The binder covered a mixed surface on the toxin MazF: a hydrophobic patch where β-strands meet the C-terminal helix and tail, and beside it a loop offering both greasy side chains and hydrogen-bonding groups. The binder itself was a helical miniprotein of 94 residues. Every structure and binding outcome described here was computed, and nothing was measured.

Target sequence: MKRGDIVIVALPGDLGKPRPALILQSDLFSETGSVVLVPITSTVVESMIRLTVQPKPGNGLRELSQIMTDRITTTGRVKVGQVIGRLDQETMQEVSKRLTLFLGLV

Starting binder sequence: SDEVDFGDGVLTLEEAARFNRLLRRFHPELHPAVLAGEADEALFRRFGRIYKMFDRLDELAEGDSPETAAARREAHDLFKKLAAMIALYQEANS

Predicted structure:
């Protein structure tokens, strides 16, 4: 799996229900026991930080979704399931802008 | 020293606290480098060592101490932010 991949993951606090997530982790750290990601939700809200994305064949999403850039998460690699798609480069650049704002790097 | 040596059993408060102190010292070095967009292979290697320590901390059995559990949560909170900053830094310099 690589930065920008959309995966299915079971996260704590989601009652074990699998959900899509975006891999954020630098590709330089591909051999780690844990993975850094952000969850993706179908519950779309107004937000200056979260990014709303349309379902596309390339990204594996089935409905209008929102990348939860305010919910950076670490989880064990064993909890990461199938890669279902990949975020396009333009959208990934927008995610990076939202993370920059969220982390106070402006 | 810039390294925490974890035991083989249950995570102790002292181990978690030492790791959190290491993470808090690394943050002010990383933050300006990310803002400047400057590549530094030594910085990536240091983070690689921190990542290995985090993975080891995360593997250790849960103790029943509320203080140790809180310190473990702090390690996750600090680490996830550093990992995200490293990823942004690599993207800017790739």
């Amino acid at each position: 799996m690589k930065r920008g991949d959309i995966v299915i993951v079971a996260l704590p606090g989601d009652l074990g229900k699998p959900r899509p997530a975006l891999i954020l982790q630098s590709d330089l750290f591909s051999e780690t026991g844990s993975v850094v990601l952000v969850p993706i939700t179908s519950t779309v809200v107004e937000s200056m930080i979260r990014l709303t994305v349309q379902p596309k064949p390339g990204n594996g999403l089935r409905e209008l979704s929102q990348i939860m850039t305010d919910r950076i998460t670490t989880t064990g690699r064993v909890k990461v399931g199938q890669v279902i798609g990949r975020l396009d480069q333009e959208t990934m650049q927008e995610v990076s802008k939202r993370l920059t704002l969220f982390l106070g790097l402006v | 020293s810039d390294e925490v040596d974890f035991g083989d059993g249950v995570l102790t408060l002292e181990e978690a606290a030492r790791f959190n102190r290491l993470l808090r010292r690394f943050h002010p070095e990383l933050h300006p480098a990310v803002l400047a967009g400057e590549a530094d292979e030594a910085l990536f290697r240091r983070f690689g060592r921190i990542y290995k320590m985090f993975d080891r901390l995360d593997e250790l059995a849960e103790g029943d101490s509320p203080e140790t559990a809180a310190a473990r949560r702090e390690a996750h909170d600090l680490f996830k932010k550093l990992a995200a900053m490293i990823a942004l830094y690599q993207e800017a310099n790739s």

In the starting model, the binder's first helix lay against Leu105 in the target's tail, its second covered the loop around target Phe29, and its third reached across the strands and C-terminal helix. Each variant was made from the parent sequence, meaning the best design up to that point. All substitutions are in the binder.

Phe54Trp/Leu88Met scored far below the parent sequence. Phe54, in the binder's second helix, had rested on target Thr74, and Leu88, in the third, on target Ser96 and Leu99. The variant could not be placed reliably, so it offered no new contacts to inspect. Tryptophan's bulk or methionine's flexibility may have spoiled the fit.

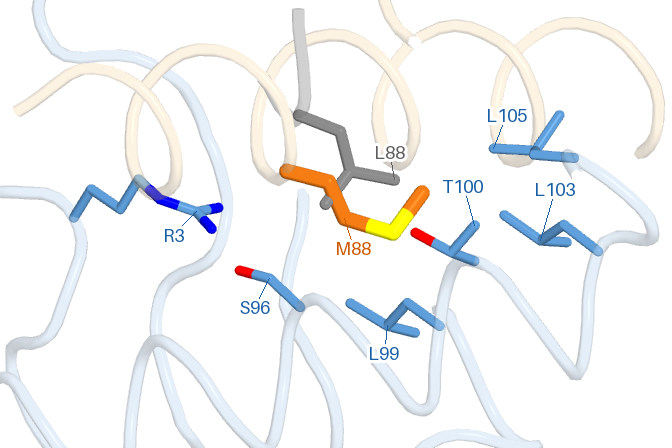
Leu88Met near target Ser96 and Leu99, with the old side chain in gray, the new one in orange and target residues in blue. Throughout, dashed lines are the polar contacts of just the one model drawn; a bond that most other predictions lack is treated as absent in the text.

Gly48Leu/Asp55Asn sharply reduced predicted binding, leaving no dependable pose. In the binder's second helix, Gly48 had only grazed target Phe29, while Asp55 had hydrogen-bonded to target Gly33 and Ser34. Asparagine trades an acceptor oxygen for a donor group and leucine needs far more room than glycine, so either could have been responsible.

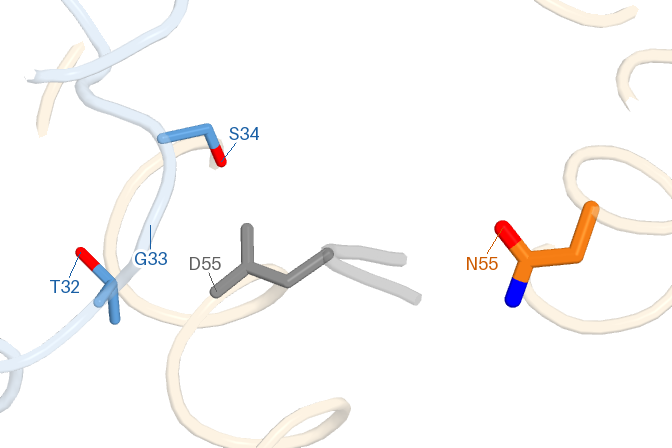
Asp55Asn, overlaid on the parent's pose, beside target Thr32, Gly33 and Ser34.

Phe47His/Lys80Met was predicted to destabilize the complex severely. The binder's second-helix Phe47 had leaned on target Phe29, and its third-helix Lys80 had lain against target Ile72 and hydrogen-bonded to that residue's backbone. No clear arrangement replaced these contacts. Histidine may be too polar a partner for a phenyl ring, though its effect was not isolated.

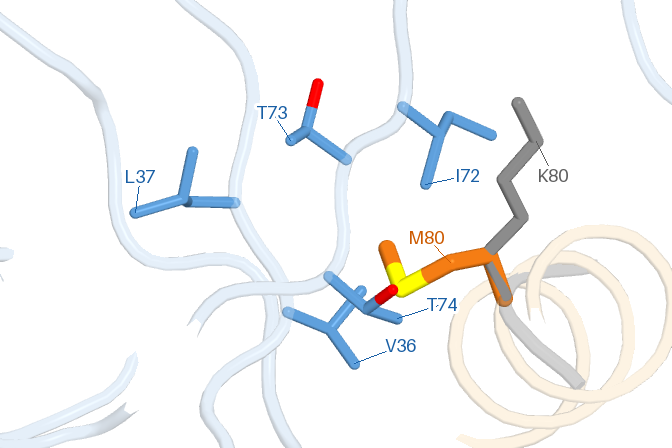
Lys80Met, superposed on the parent's pose, near target Val36, Ile72 and Thr74.

With Tyr51Phe/Ile86Leu, predicted binding was greatly reduced. Tyr51, in the binder's second helix, had hydrogen-bonded to target Gln25, Thr32 and Ser34, and both it and third-helix Ile86 had touched target Phe29. Removing the hydroxyl could explain why the variant found no settled position, but leucine's different branching may also have mattered.

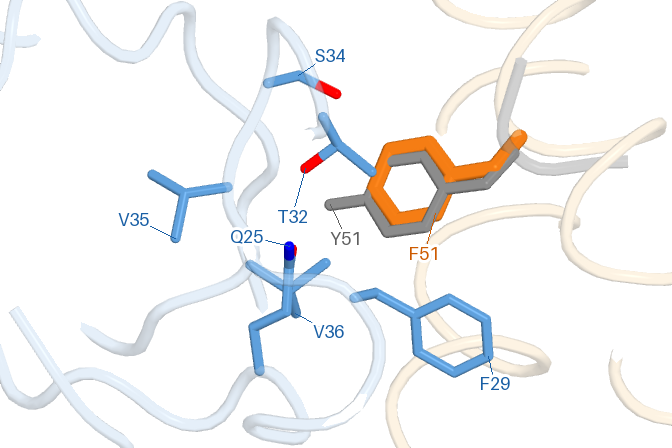
Tyr51Phe among target Gln25, Phe29, Thr32 and Ser34.

Val34Arg/Ile86Val scored far below the parent sequence, and its placement was uncertain. Val34, in the binder's first helix, had met target Leu105, a hydrophobic partner probably ill suited to a long, charged arginine. Shortening binder Ile86 may also have loosened its contact with target Phe29.

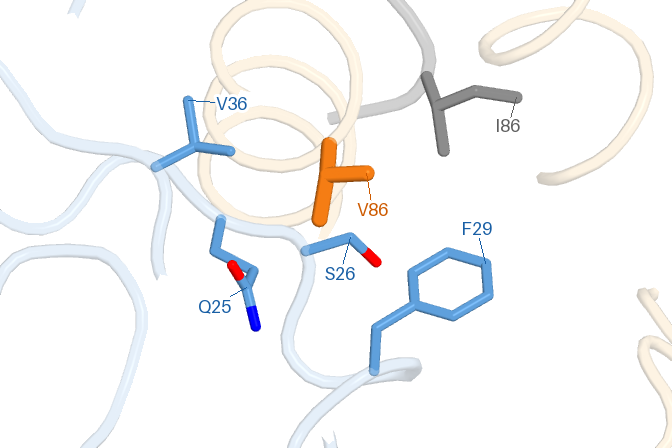
Ile86Val, laid onto the parent's pose, near target Ser26, Phe29 and Val36.

His31Tyr was predicted to destabilize the complex strongly. The histidine, in the binder's first helix, had sat against target Leu105, and with tyrosine there was no trustworthy pose. Since this substitution came alone, it suggests that the site beside the target's tail does not readily accept a longer ring.

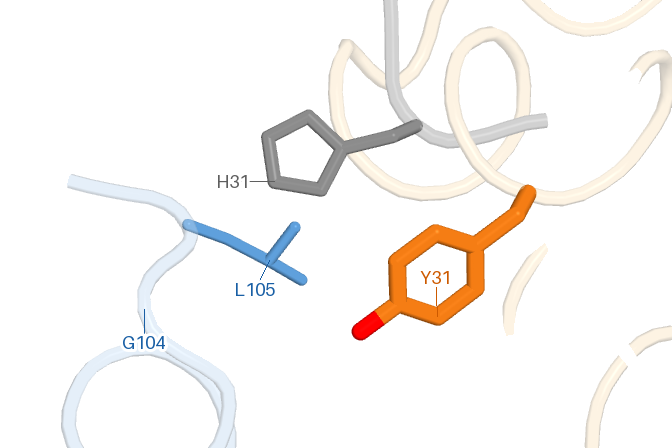
His31Tyr, overlaid on the parent's pose, beside target Gly104 and Leu105.

Phe79Tyr/Ala84Val scored far above the parent sequence. Both positions lie in the binder's third helix. Tyr79 rested on target Thr74 as phenylalanine had, but where Ala84 had scarcely reached target Ile72 and Leu103, valine nestled against both and against target Val36 and Leu99. Its extra methyl groups plausibly filled a hydrophobic hollow, although neither substitution was tested alone. Meanwhile, binder Tyr51 lost its contacts with target Gln25 and its hydrogen bond to the backbone of target Ser34. Both substitutions were carried forward.

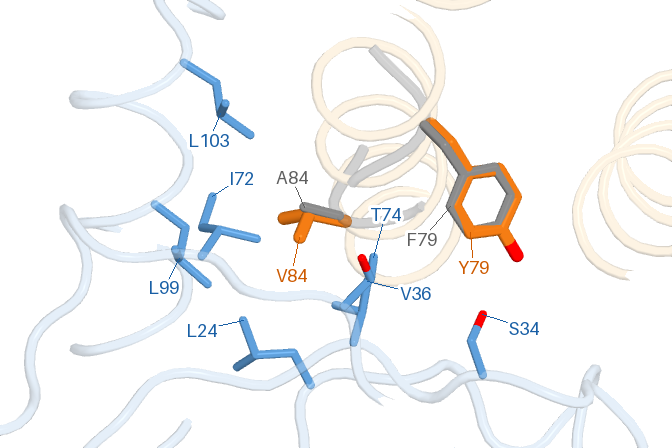
Ala84Val and Phe79Tyr with target Val36, Ile72, Thr74, Leu99 and Leu103.

Ala83Arg greatly reduced predicted binding relative to this new parent sequence. The alanine, in the binder's third helix, had pointed its methyl group at target Val36. Arginine yielded no reliable complex, probably because it forced bulk and charge into a close, nonpolar contact.

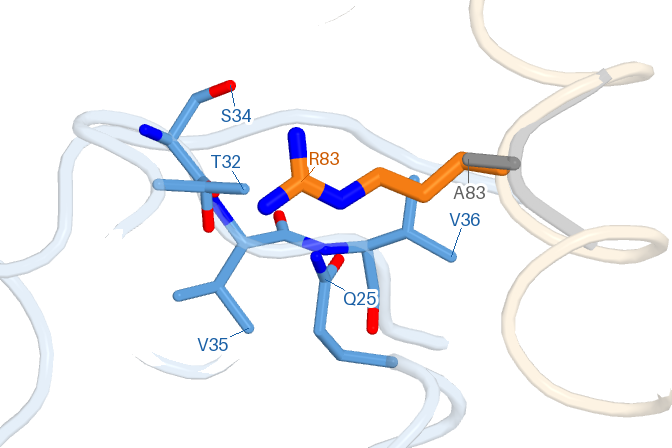
Ala83Arg, superposed on the parent's pose, near target Gln25, Ser34 and Val36.

Phe44Asp/Ala83Arg also scored far below the parent sequence, with no clear binding mode. Phe44, in the binder's second helix, had covered target Leu28 and Phe29, unlikely partners for a carboxylate. Because Ala83Arg had already caused a large loss alone, however, the aspartate's share could not be judged.

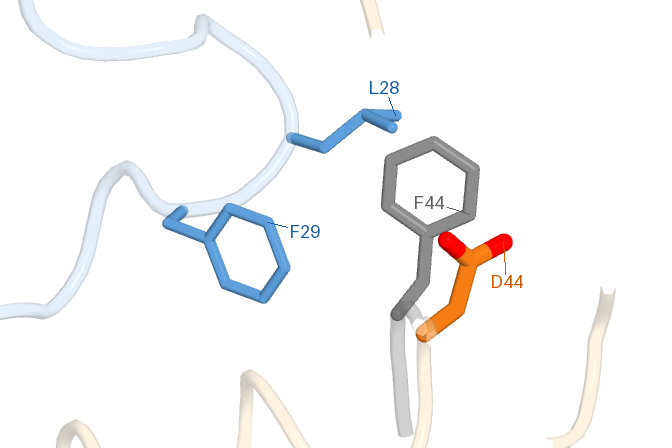
Phe44Asp, laid onto the parent's pose, beside target Leu28 and Phe29.

For Leu35Pro/Lys80Ile, the prediction was a heavily destabilized complex of uncertain geometry. Binder Leu35 had only brushed target Leu105 in this parent, but proline could have distorted the first helix around it. Isoleucine, for its part, could not make the side-chain hydrogen bond from binder Lys80 to the backbone of target Ile72.

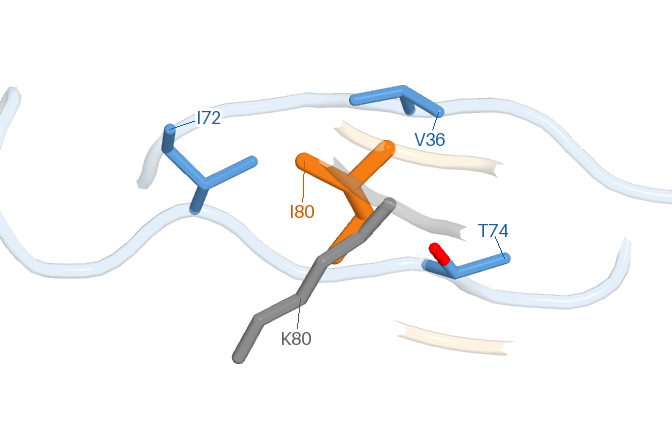
Lys80Ile near target Val36, Ile72 and Thr74.

Asp55Tyr scored far below the parent sequence. The binder's aspartate had been hydrogen-bonded to the backbone of target Gly33, and the tyrosine variant could not be positioned with any certainty. A short carboxylate probably suits this close approach to the loop better than a large aromatic ring.

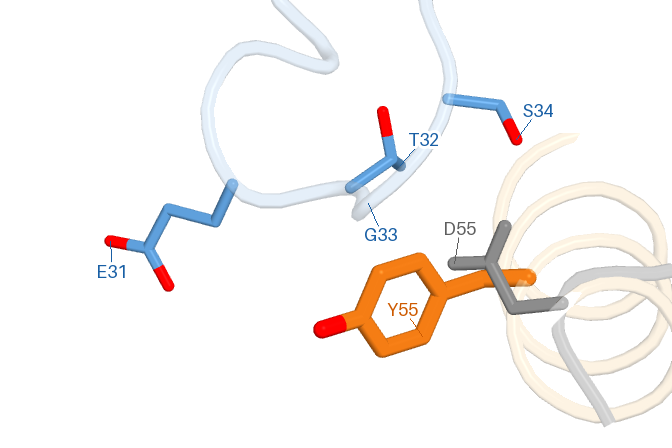
Asp55Tyr beside target Thr32, Gly33 and Ser34.

Phe47Glu/Tyr51Trp left predicted binding much reduced and the pose unresolved. Both original binder rings had contacted target Phe29, with the tyrosine also touching target Thr32. Glutamate would put a charge against an aromatic surface, while tryptophan may have crowded the loop.

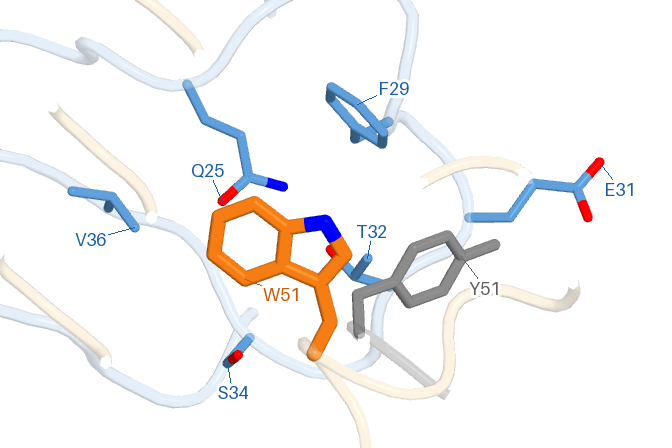
Tyr51Trp among target Gln25, Phe29, Thr32 and Ser34.

Tyr51Trp/Val84Ala was predicted to destabilize the complex greatly, and no convincing interface emerged. It enlarged the side chain facing target Phe29 and Thr32 while removing the valine that had reached target Val36, Ile72, Leu99 and Leu103. The loss fits a useful role for binder Val84, but the accompanying tryptophan prevented a clean test.

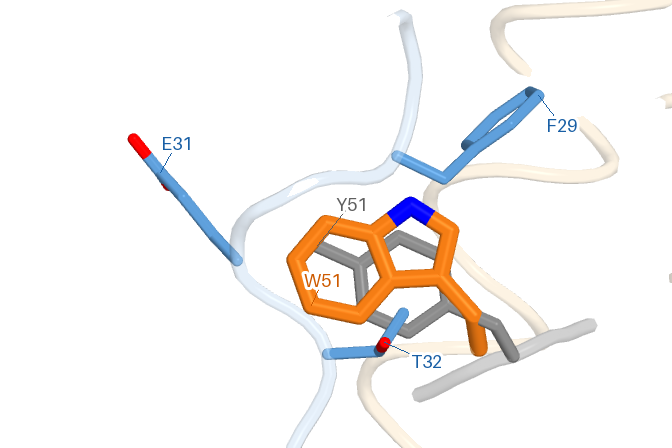
Tyr51Trp near target Phe29, Glu31 and Thr32.

Phe44Trp/Tyr51Leu scored far below the parent sequence. Binder Phe44 had lain on target Leu28 and Phe29, and binder Tyr51 on target Phe29 and Thr32. Both replacements were hydrophobic, yet the variant had no well-defined pose, suggesting that shape or polarity matters along this loop as well as greasiness.

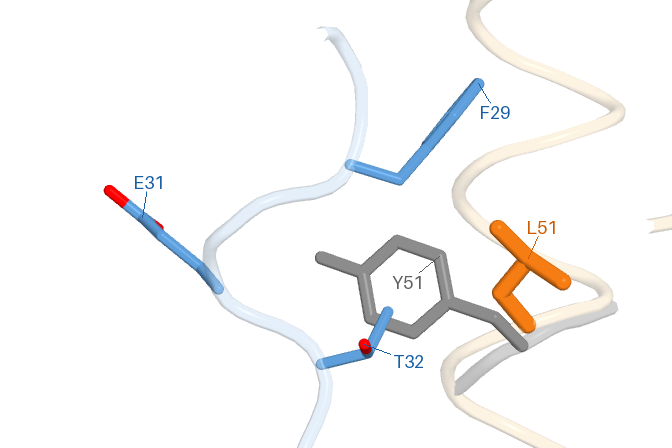
Tyr51Leu beside target Phe29, Glu31 and Thr32.

With Ala87Asp/Gln90His, predicted binding was steeply reduced and the docking became unreliable. Near the end of the binder's third helix, Ala87 had tucked against target Arg3 and Ser26, while Gln90 had hydrogen-bonded to target Ser26 and touched target Leu28. Aspartate may have lacked room despite the nearby positive charge, and histidine may not have reproduced glutamine's hydrogen bond.

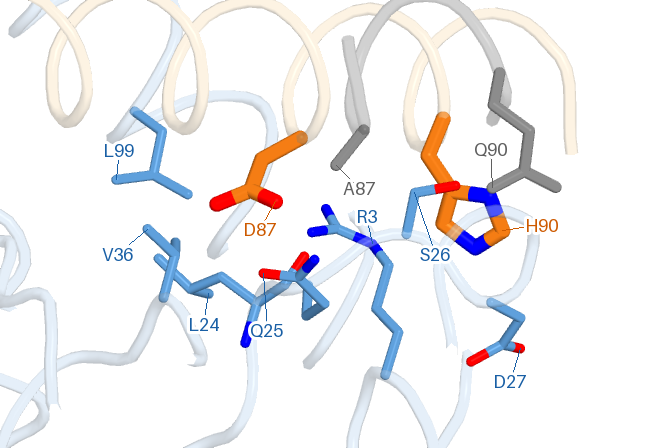
Ala87Asp and Gln90His, overlaid on the parent's pose, near target Arg3, Gln25 and Ser26.

Lys81Asp was predicted to destabilize the complex severely. This lysine in the binder's third helix had lain against target Leu103, presumably through its long hydrocarbon stem. Aspartate lacks that reach and is less favorable in a helix, and either property might explain the absence of a credible pose.

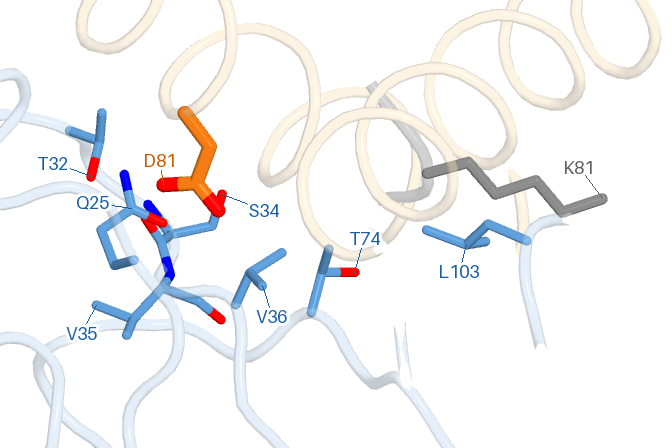
Lys81Asp, superposed on the parent's pose, with target Val36, Thr74 and Leu103.

Lys80Ala improved predicted binding. The lysine's hydrogen bond to the backbone of target Ile72 disappeared, and alanine made only glancing contact with target Val36, Ile72, Thr73 and Thr74. Elsewhere, binder Phe54 gained contact with target Ser34 and Thr74, and binder Val84 with target Leu24. A small side chain may have let its neighbors settle closer. The hydrogen bond was evidently dispensable, so the earlier losses with methionine and isoleucine more likely reflected their bulk or their partner substitutions. Ala80 joined the parent sequence.

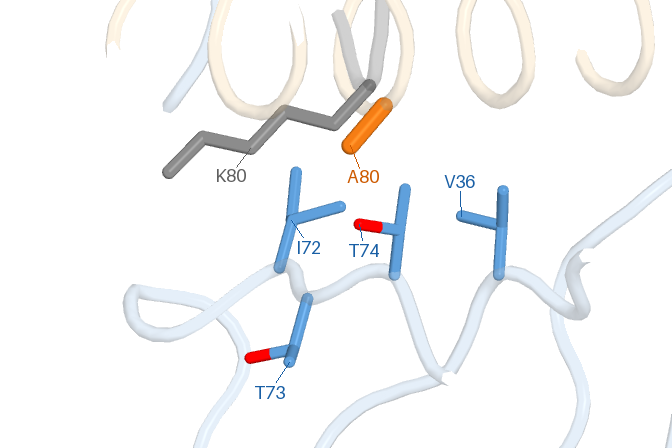
Lys80Ala beside target Val36, Ile72, Thr73 and Thr74.

Leu35Trp/Asp55Asn scored far below the updated parent sequence, with no secure placement. Binder Leu35 had by now rested on target Leu105 and Val106, and binder Asp55 had hydrogen-bonded to the backbone of target Gly33 and Ser34. Another loss on replacing the aspartate pointed to a preference for its carboxylate, although tryptophan could also have crowded the target's tail.

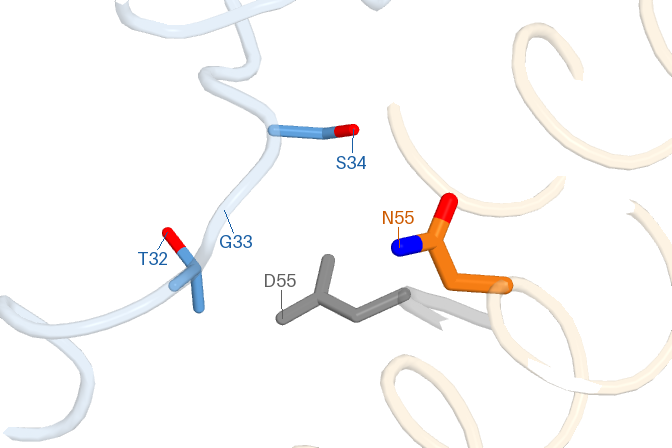
Asp55Asn, laid onto the parent's pose, near target Thr32, Gly33 and Ser34.

Glu3Asp/Tyr51Gln was predicted to stabilize the complex, and both substitutions were kept. Binder position 3, in a loop, had no consistent contact with the target before or after. Binder Gln51 still touched target Thr32, but neither it nor binder Ile86 retained contact with target Phe29. A slimmer polar side chain may suit this spot, but the contacts do not explain the gain, and neither substitution can be credited alone.

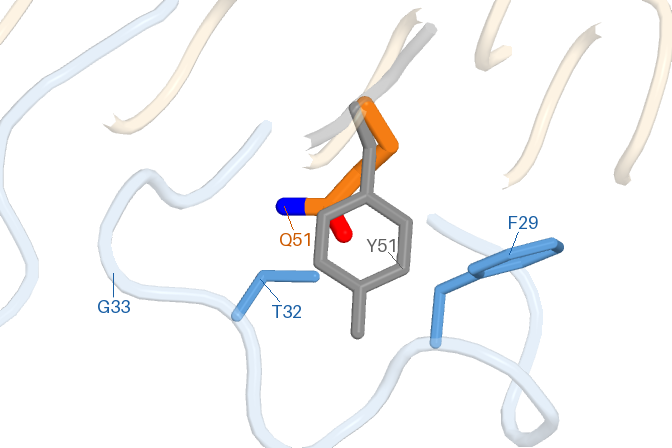
Tyr51Gln beside target Phe29, Thr32 and Gly33.

The best design overall was Glu3Asp/Tyr51Gln/Phe79Tyr/Lys80Ala/Ala84Val. It scored far above the starting binder, and its interface was predicted with confidence.

Final binder sequence: SDDVDFGDGVLTLEEAARFNRLLRRFHPELHPAVLAGEADEALFRRFGRIQKMFDRLDELAEGDSPETAAARREAHDLYAKLAVMIALYQEANS

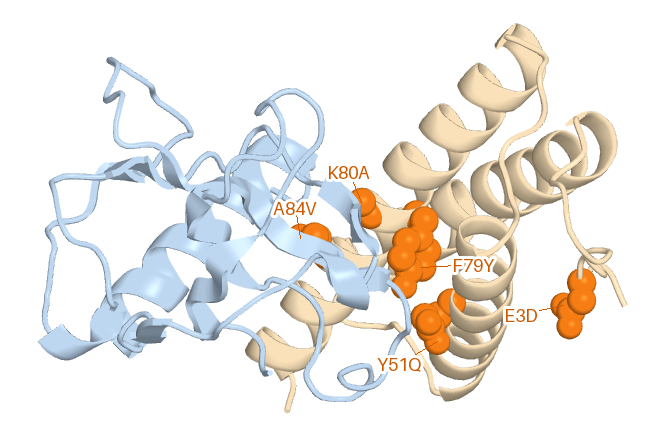
The whole final complex, with the target in pale blue, the binder in pale orange and side chains that differ from the start as orange spheres.

Against this face of MazF, the predictions favored a closely fitted hydrophobic center. In the best design, binder Val84 met target Leu24, Ile72, Leu99 and Leu103, with small alanines nearby at binder positions 80, 83 and 87. The binder's aromatic Phe54 and Tyr79 covered target Thr74, while its long Lys81 and hydrophobic Leu88 lay along the target's C-terminal helix. Binder His31, Val34, Leu35 and Met85 gathered around target Leu105, with the histidine also hydrogen-bonding to the adjacent target backbone.

Around that center, the favored design matched the local chemistry. It had aspartate at binder position 55 for target Gly33 and Ser34, phenylalanine at 47 for target Phe29, and glutamine at 51 beside target Thr32. Binder Gln90 hydrogen-bonded to target Ser26, and binder Glu91, which was never varied, formed a salt bridge with target Arg3.

The clearest things to avoid were those that reduced predicted binding on their own: tyrosine at binder position 31 or 55, aspartate at 81 and arginine at 83. Paired substitutions argued more tentatively against asparagine at 55, hydrophobic replacements at 51, and new charges facing target Phe29 or Leu105.